Nanobody edits against ThiS

The target was the thiamine biosynthesis protein ThiS from Corynebacterium bovis: MERMMICTDVNGEEHCVEPATTVAELVGGIVDSTRGIAVAVDGRVLPRDRWSETLGDLRPESVDILTVVQGG

The starting nanobody, numbered sequentially along the chain rather than by an antibody scheme, was: QVQLQESGGGLVQPGGSLRLSCAASGRTFSTPYMGWFRQAPGKGREFVASINWRTGATDYTDSVKGRFTISRDNAKNTMYLQMNNLKPEDTATYYCARGTALTDDGSLLLFIHWGQGTQVTVSS

This is the structural model for those sequences.
């Protein structure tokens, strides 16, 4: 059985995961806390209620993880 | 930054053997997995094998079990893939990468930090 990966650029660096991996799992593996972050998939913000979607379904070319910082 | 350099690819006849090497510069505890992947022209990237650098635990895709062996040399900071009984369908560019587990039991892995690839061609 072939184990084909889903590979996508995350903040400009290639990341590969198995197709069943959710956006929440991918992001959780990269950041220490999801507080104050936004995720864009192929240039469009992915609302937090869609983070249960899998990389196999989304098949993104890019994922941008953005930290929202309030002015201090 | 982790840098990875693959070597050992080449042209071999069916049934032949090759040993790939992946030399890593630097060590990070955040990416304790290393893996081998392959990509044939016009196809996606396929997982081949992985090893947990800390525990030695290994995993293989079904089509290479019994023929390929992943190993590590901690003193040289180098991972190997011994490929025996090579077949034409093993023809691909082989990449090494470092990774981390997305689950506590290691059932889902994330691979980042990639080498540039080494070509393996199996043809008579």
């Amino acid at each position: 059985m072939e184990r084909m990966m889903i590979c996508t650029d995350v903040n400009g660096e290639e990341h590969c995961v198995e197709p069943a991996t959710t956006v929440a799992e991918l992001v959780g593996g990269i950041v220490d806390s999801t507080r104050g972050i936004a995720v864009a998939v192929d240039g469009r913000v992915l609302p937090r209620d869609r983070w249960s979607e899998t990389l196999g379904d989304l098949r993104p070319e890019s994922v941008d993880i953005l930290t929202v910082v309030q002015g201090g | 930054q982790v840098q990875l350099q693959e070597s050992g690819g080449g042209l071999v006849q069916p049934g032949g053997s090759l040993r790939l090497s992946c030399a890593a510069s630097g060590r990070t505890f955040s990416t304790p997995y290393m893996g081998w992947f392959r990509q044939a022209p016009g196809k996606g990237r396929e997982f081949v094998a992985s090893i947990n650098w800390r525990t030695g635990a290994t995993d293989y895709t079904d089509s290479v079990k019994g023929r390929f062996t992943i190993s590590r040399d901690n003193a040289k900071n180098t991972m190997y893939l011994q490929m025996n009984n090579l077949k034409p369908e093993d023809t691909a560019t082989y990449y090494c990468a470092r990774g981390t587990a997305l689950t506590d039991d290691g059932s889902l892995l994330l691979f980042i930090h990639w080498g540039q690839g080494t070509q393996v061609t199996v043809s008579s």

All structures here were predicted, and every judgment of binding was computed from their interfaces rather than measured.

1. The first variant carried L108F in the nanobody's CDR3, where the leucine only grazed target residues E18, T21 and E25. It was a poorer predicted binder than the starting design, which remained the reference. The phenylalanine lay against the target's A20, T21 and E25, so the fuller contact did not pay off. An aromatic ring may have been a poor match for this partly polar, acidic patch.

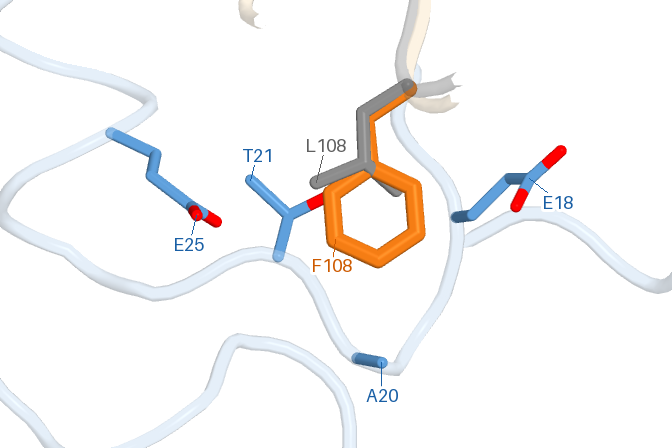
Close-up of L108F with target residues E18, A20, T21 and E25, showing the old side chain in gray, the new one in orange and the target's residues in blue. In every panel, a dashed line is a polar contact in that particular model; the text counts only contacts that most of the models share.

2. Next door in CDR3, L109M replaced a leucine that brushed the target's C16, V17 and E18. The predicted effect was positive, and this variant became the reference. The backbone of M109 formed a hydrogen bond to target E18, while the nanobody's L110 lost its contact with target L26. Since the new bond came from the main chain, the unbranched methionine probably helped indirectly, by letting the loop settle differently.

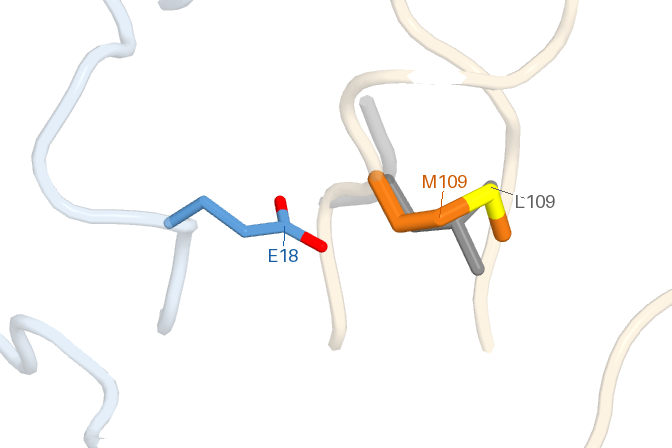
The L109M edit beside target residue E18.

3. F111L shortened a CDR3 residue whose main chain was hydrogen-bonded to that of C16, on a target strand. This made a much poorer predicted binder, and the edit was dropped. The nanobody could no longer be placed on the target with confidence. Leucine can make the same backbone bond, so the phenyl ring may have been needed to hold that stretch of CDR3 in position.

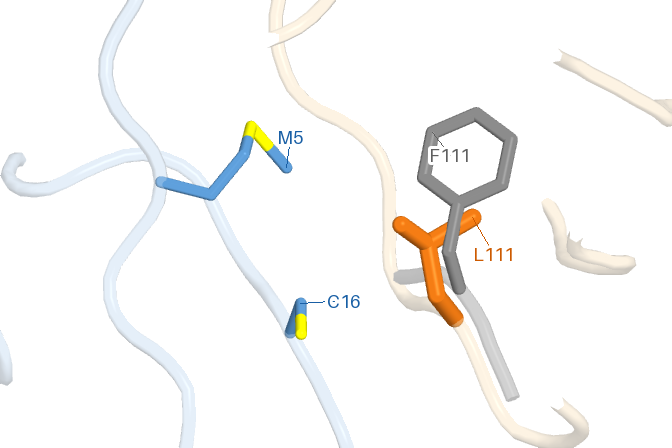
F111L laid onto the reference pose, with target residues M5 and C16.

4. F111D put a short acidic side chain on the same residue, the backbone partner of target C16. The predicted effect was strongly negative, so F111 stayed. No reliable binding arrangement emerged. Aspartate gave up the ring's bulk and hydrophobic surface, and its charge would probably have been costly to bury.

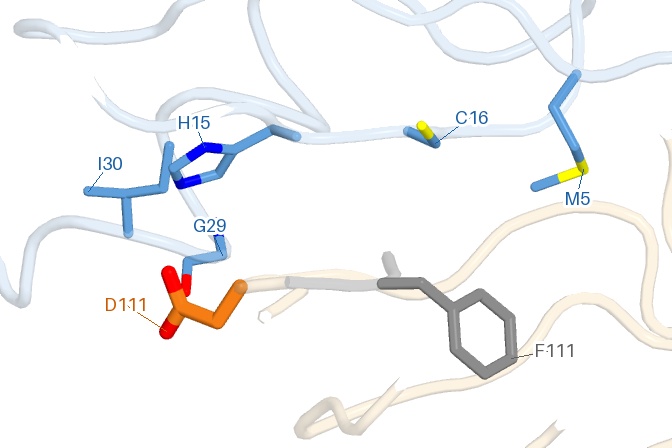
F111D laid onto the reference pose, among target residues M5, H15, C16, G29 and I30.

5. With L108S, a small polar residue replaced the CDR3 leucine, which in the current reference rested against target E18. The variant was a far poorer predicted binder and was set aside. Serine did form a hydrogen bond with target T21, but this apparently did not make up for the lost side chain. It may simply have been too short to cover the patch or engage its glutamates.

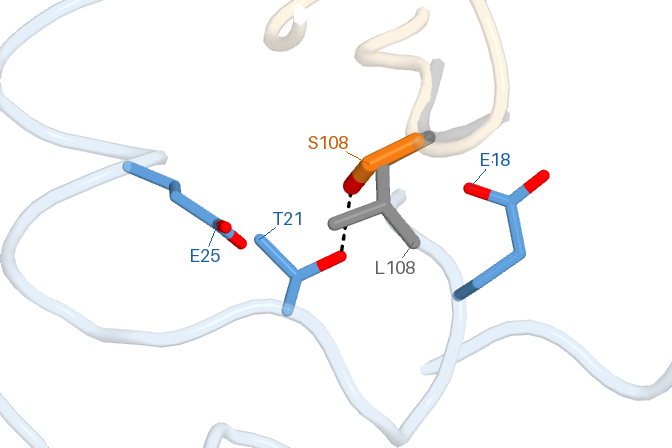
L108S near target residues E18, T21 and E25.

6. F111M exchanged the aromatic residue paired with the backbone of target C16 for a flexible hydrophobic one. The reference was kept, as the predicted effect was again large and negative. The modelled complex was too uncertain for its contacts to be read. Methionine approaches phenylalanine in size and is also nonpolar, which suggested that the flat, rigid shape of the ring mattered.

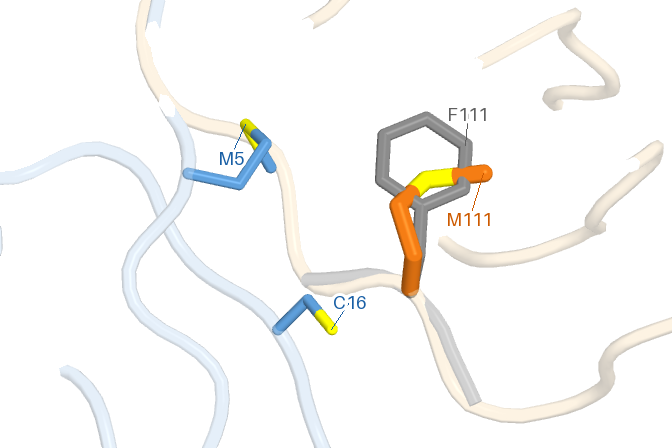
F111M shown with target residues M5 and C16.

7. L108R introduced a long, positively charged side chain in place of the CDR3 leucine lying against target E18. The result was a better predicted binder, and it became the reference, now carrying L109M+L108R. The arginine lay along the target's A20 and T21 and reached E25 in the helix, where it formed a salt bridge. Phenylalanine had touched the same residues without benefit, and serine had offered only a short polar group. The likely advantage was therefore reach combined with a charge complementary to E25.

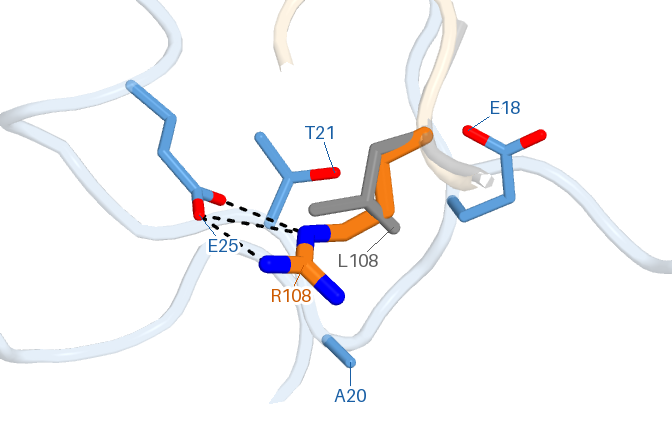
L108R with target residues E18, A20, T21 and E25.

8. Earlier in CDR3, L102I moved the branch point of a leucine that leaned on E25 of the target helix. The predicted effect was neutral, and the reference kept its leucine. Isoleucine preserved the contact with target E25 and also touched G29. The site seemed to accept either aliphatic shape at this size, and the added contact brought no evident gain.

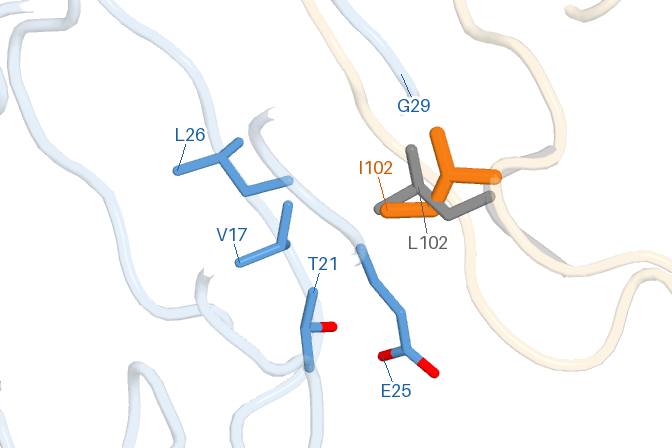
L102I with target residues V17, T21, E25, L26 and G29.

9. M109R changed the CDR3 methionine whose backbone was hydrogen-bonded to target E18. This variant was a better predicted binder and took over as the reference, with arginines at both 108 and 109. R109 kept the backbone bond and added a salt bridge to the same glutamate, while the nanobody's framework F47 picked up contact with target M5. The new charge also came close to target R3, a potential repulsion. Pairing with E18, which neither leucine nor methionine could do through its side chain, probably outweighed that cost.

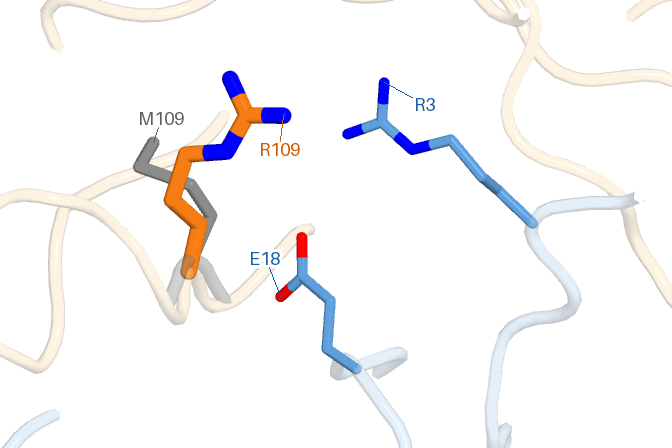
M109R with target residues R3 and E18.

10. L102Y placed a large aromatic side chain where the CDR3 leucine met target E25. Its predicted effect was sharply negative, and it was not carried forward. The prediction failed to settle on a dependable pose. Given that isoleucine had been tolerated, the tyrosine may have been too bulky for the space between CDR3 and the target helix.

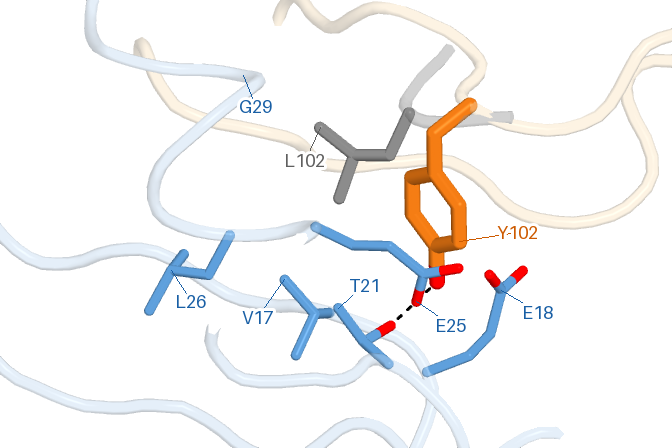
L102Y with target residues V17, E18, T21, E25, L26 and G29.

11. F111V put a small, beta-branched residue in place of the phenylalanine, which in this reference touched target M5 as well as pairing with the backbone of C16. A much poorer predicted binder resulted, and the reference stood. The nanobody's placement became uncertain. Valine generally suits an extended backbone, but it probably could not fill the space the ring had occupied next to M5.

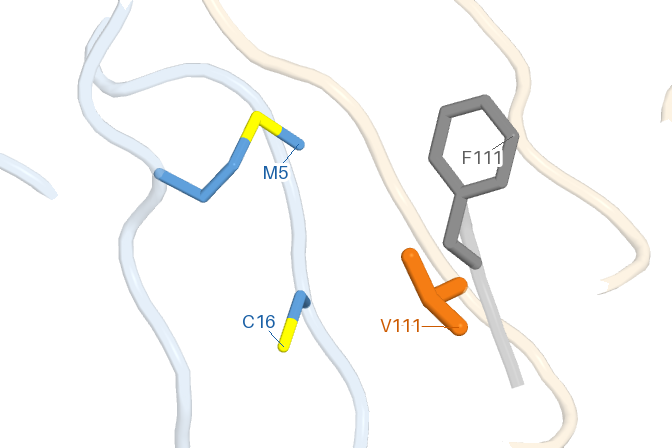
F111V laid onto the reference pose, beside target residues M5 and C16.

12. In CDR2, D59Y replaced an aspartate that formed a salt bridge with R3, near the target's N-terminus. The predicted effect was strongly negative, so the aspartate was retained. The tyrosine found no consistent contact with the target, and the nanobody's framework W114 lost its contact with target E14. Removing the counter-charge to R3 was the likeliest cause, perhaps made worse by the nanobody's R109 lying near that same target arginine.

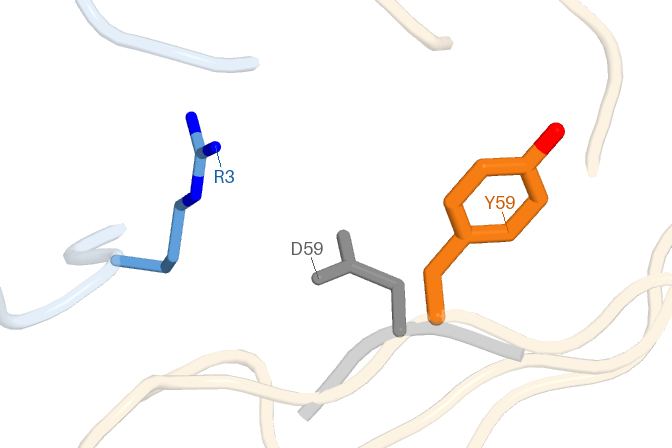
D59Y next to target residue R3.

13. L110F enlarged the CDR3 leucine that sat against H15 and V17 of the target strand. The variant was a far poorer predicted binder and was discarded. The ring kept the contact with target H15, lost V17 and reached L26, G29 and I30 on the helix. Elsewhere, the nanobody's R45 gained contact with target C16, and its H113 formed a hydrogen bond to target E13. These gains did not explain the outcome, though the larger ring may have pushed the interface into a less favorable fit.

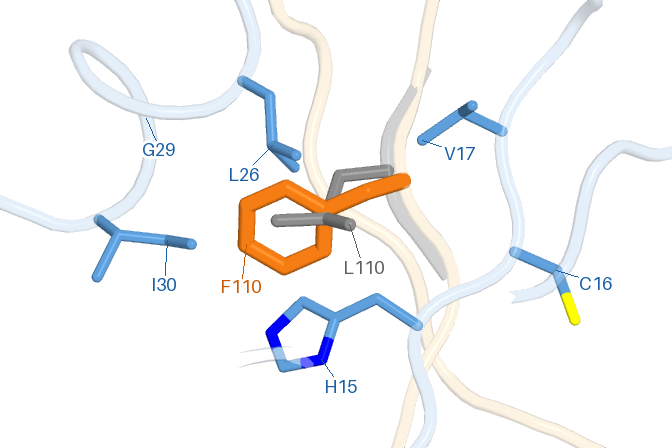
L110F with target residues H15, C16, V17, L26, G29 and I30.

14. L110G removed that same side chain from its place against target H15 and V17. Here too the predicted effect was heavily negative, and L110 was kept. No trustworthy model of the complex was obtained. Glycine would have left a hydrophobic gap and made the loop more flexible. Together with the phenylalanine result, this suggested a site that needed filling by something close to leucine in size.

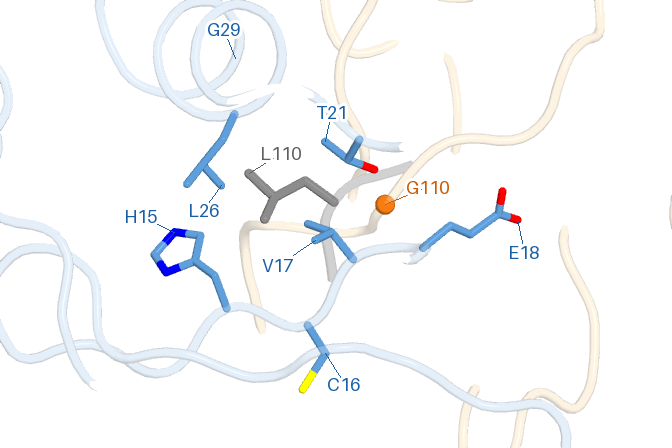
L110G with target residues H15, C16, V17, E18, T21, L26 and G29.

15. F111I substituted a branched aliphatic residue for the ring that touched target M5 and whose backbone paired with C16. It gave a much poorer predicted binder, leaving the reference unchanged. The docking of the nanobody was again unreliable. As with leucine, methionine and valine, hydrophobic character alone appeared unable to stand in for the ring.

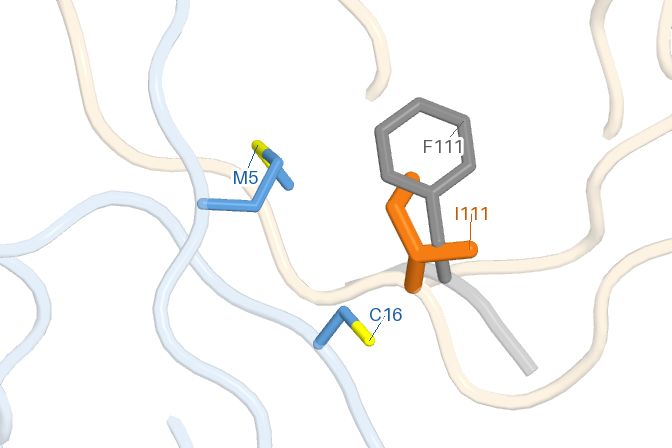
F111I beside target residues M5 and C16.

16. F111R brought a long cationic side chain to the same position against target M5 and C16. The predicted effect was severely negative, and the edit was rejected. No well-defined binding mode remained. Arginine had helped at 108 and 109, where it paired with glutamates, but here it displaced a ring that probably supported both the nonpolar contact and the shape of the loop.

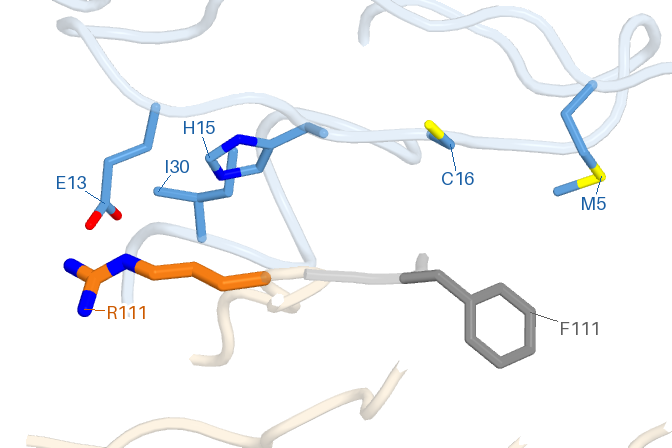
F111R laid onto the reference pose, with target residues M5, E13, H15, C16 and I30.

The best design overall was variant 9, which differed from the start by L108R+M109R, the methionine at 109 having been an intermediate step from leucine. It was a far better predicted binder than the starting nanobody, and its interface was modelled with confidence.

Its sequence was: QVQLQESGGGLVQPGGSLRLSCAASGRTFSTPYMGWFRQAPGKGREFVASINWRTGATDYTDSVKGRFTISRDNAKNTMYLQMNNLKPEDTATYYCARGTALTDDGSRRLFIHWGQGTQVTVSS

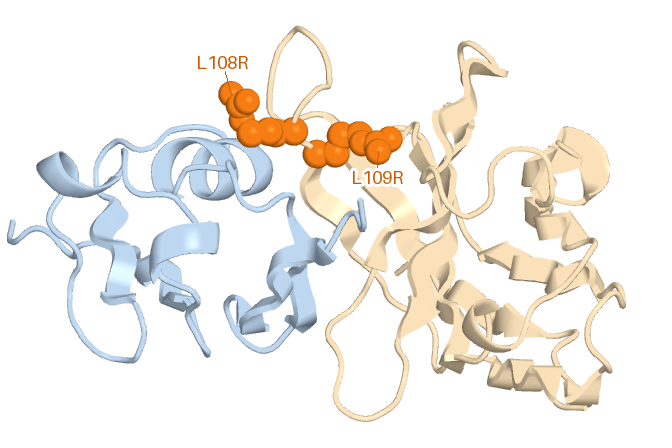
The whole final complex, with the target in pale blue, the nanobody in pale orange and the side chains that differ from the start as orange spheres.

The predictions favored a binder that paired its backbone with the target at two places. Framework R45 and F47 were hydrogen-bonded to the main chain of target M5 and R3, while F111 and W114 bonded to that of target C16 and E14. Around these bonds, the nanobody's F37, F47 and F111 covered target M5, its L110 and I112 lay against H15, and its R45 formed a salt bridge with E14. Of these nanobody residues, only L110 and F111 were varied, so the roles of the others rested on modelled contacts alone.

Charge was favored where it met a specific partner: arginine at 108 for target E25, arginine at 109 for target E18, and aspartate at 59 for target R3. The hydrophobic positions favored a close fit, with leucine or isoleucine at 102, leucine at 110 and phenylalanine at 111, where every replacement tried was strongly disfavored, although no other aromatic was tested. The predictions argued against the aromatic rings tried at 59, 102, 108 and 110, and against cutting 108 or 110 down to a small residue. Touching more of the target did not by itself improve predicted binding, and the edits that lasted each supplied a complementary charge while leaving the hydrophobic residues at 110 and 111 in place.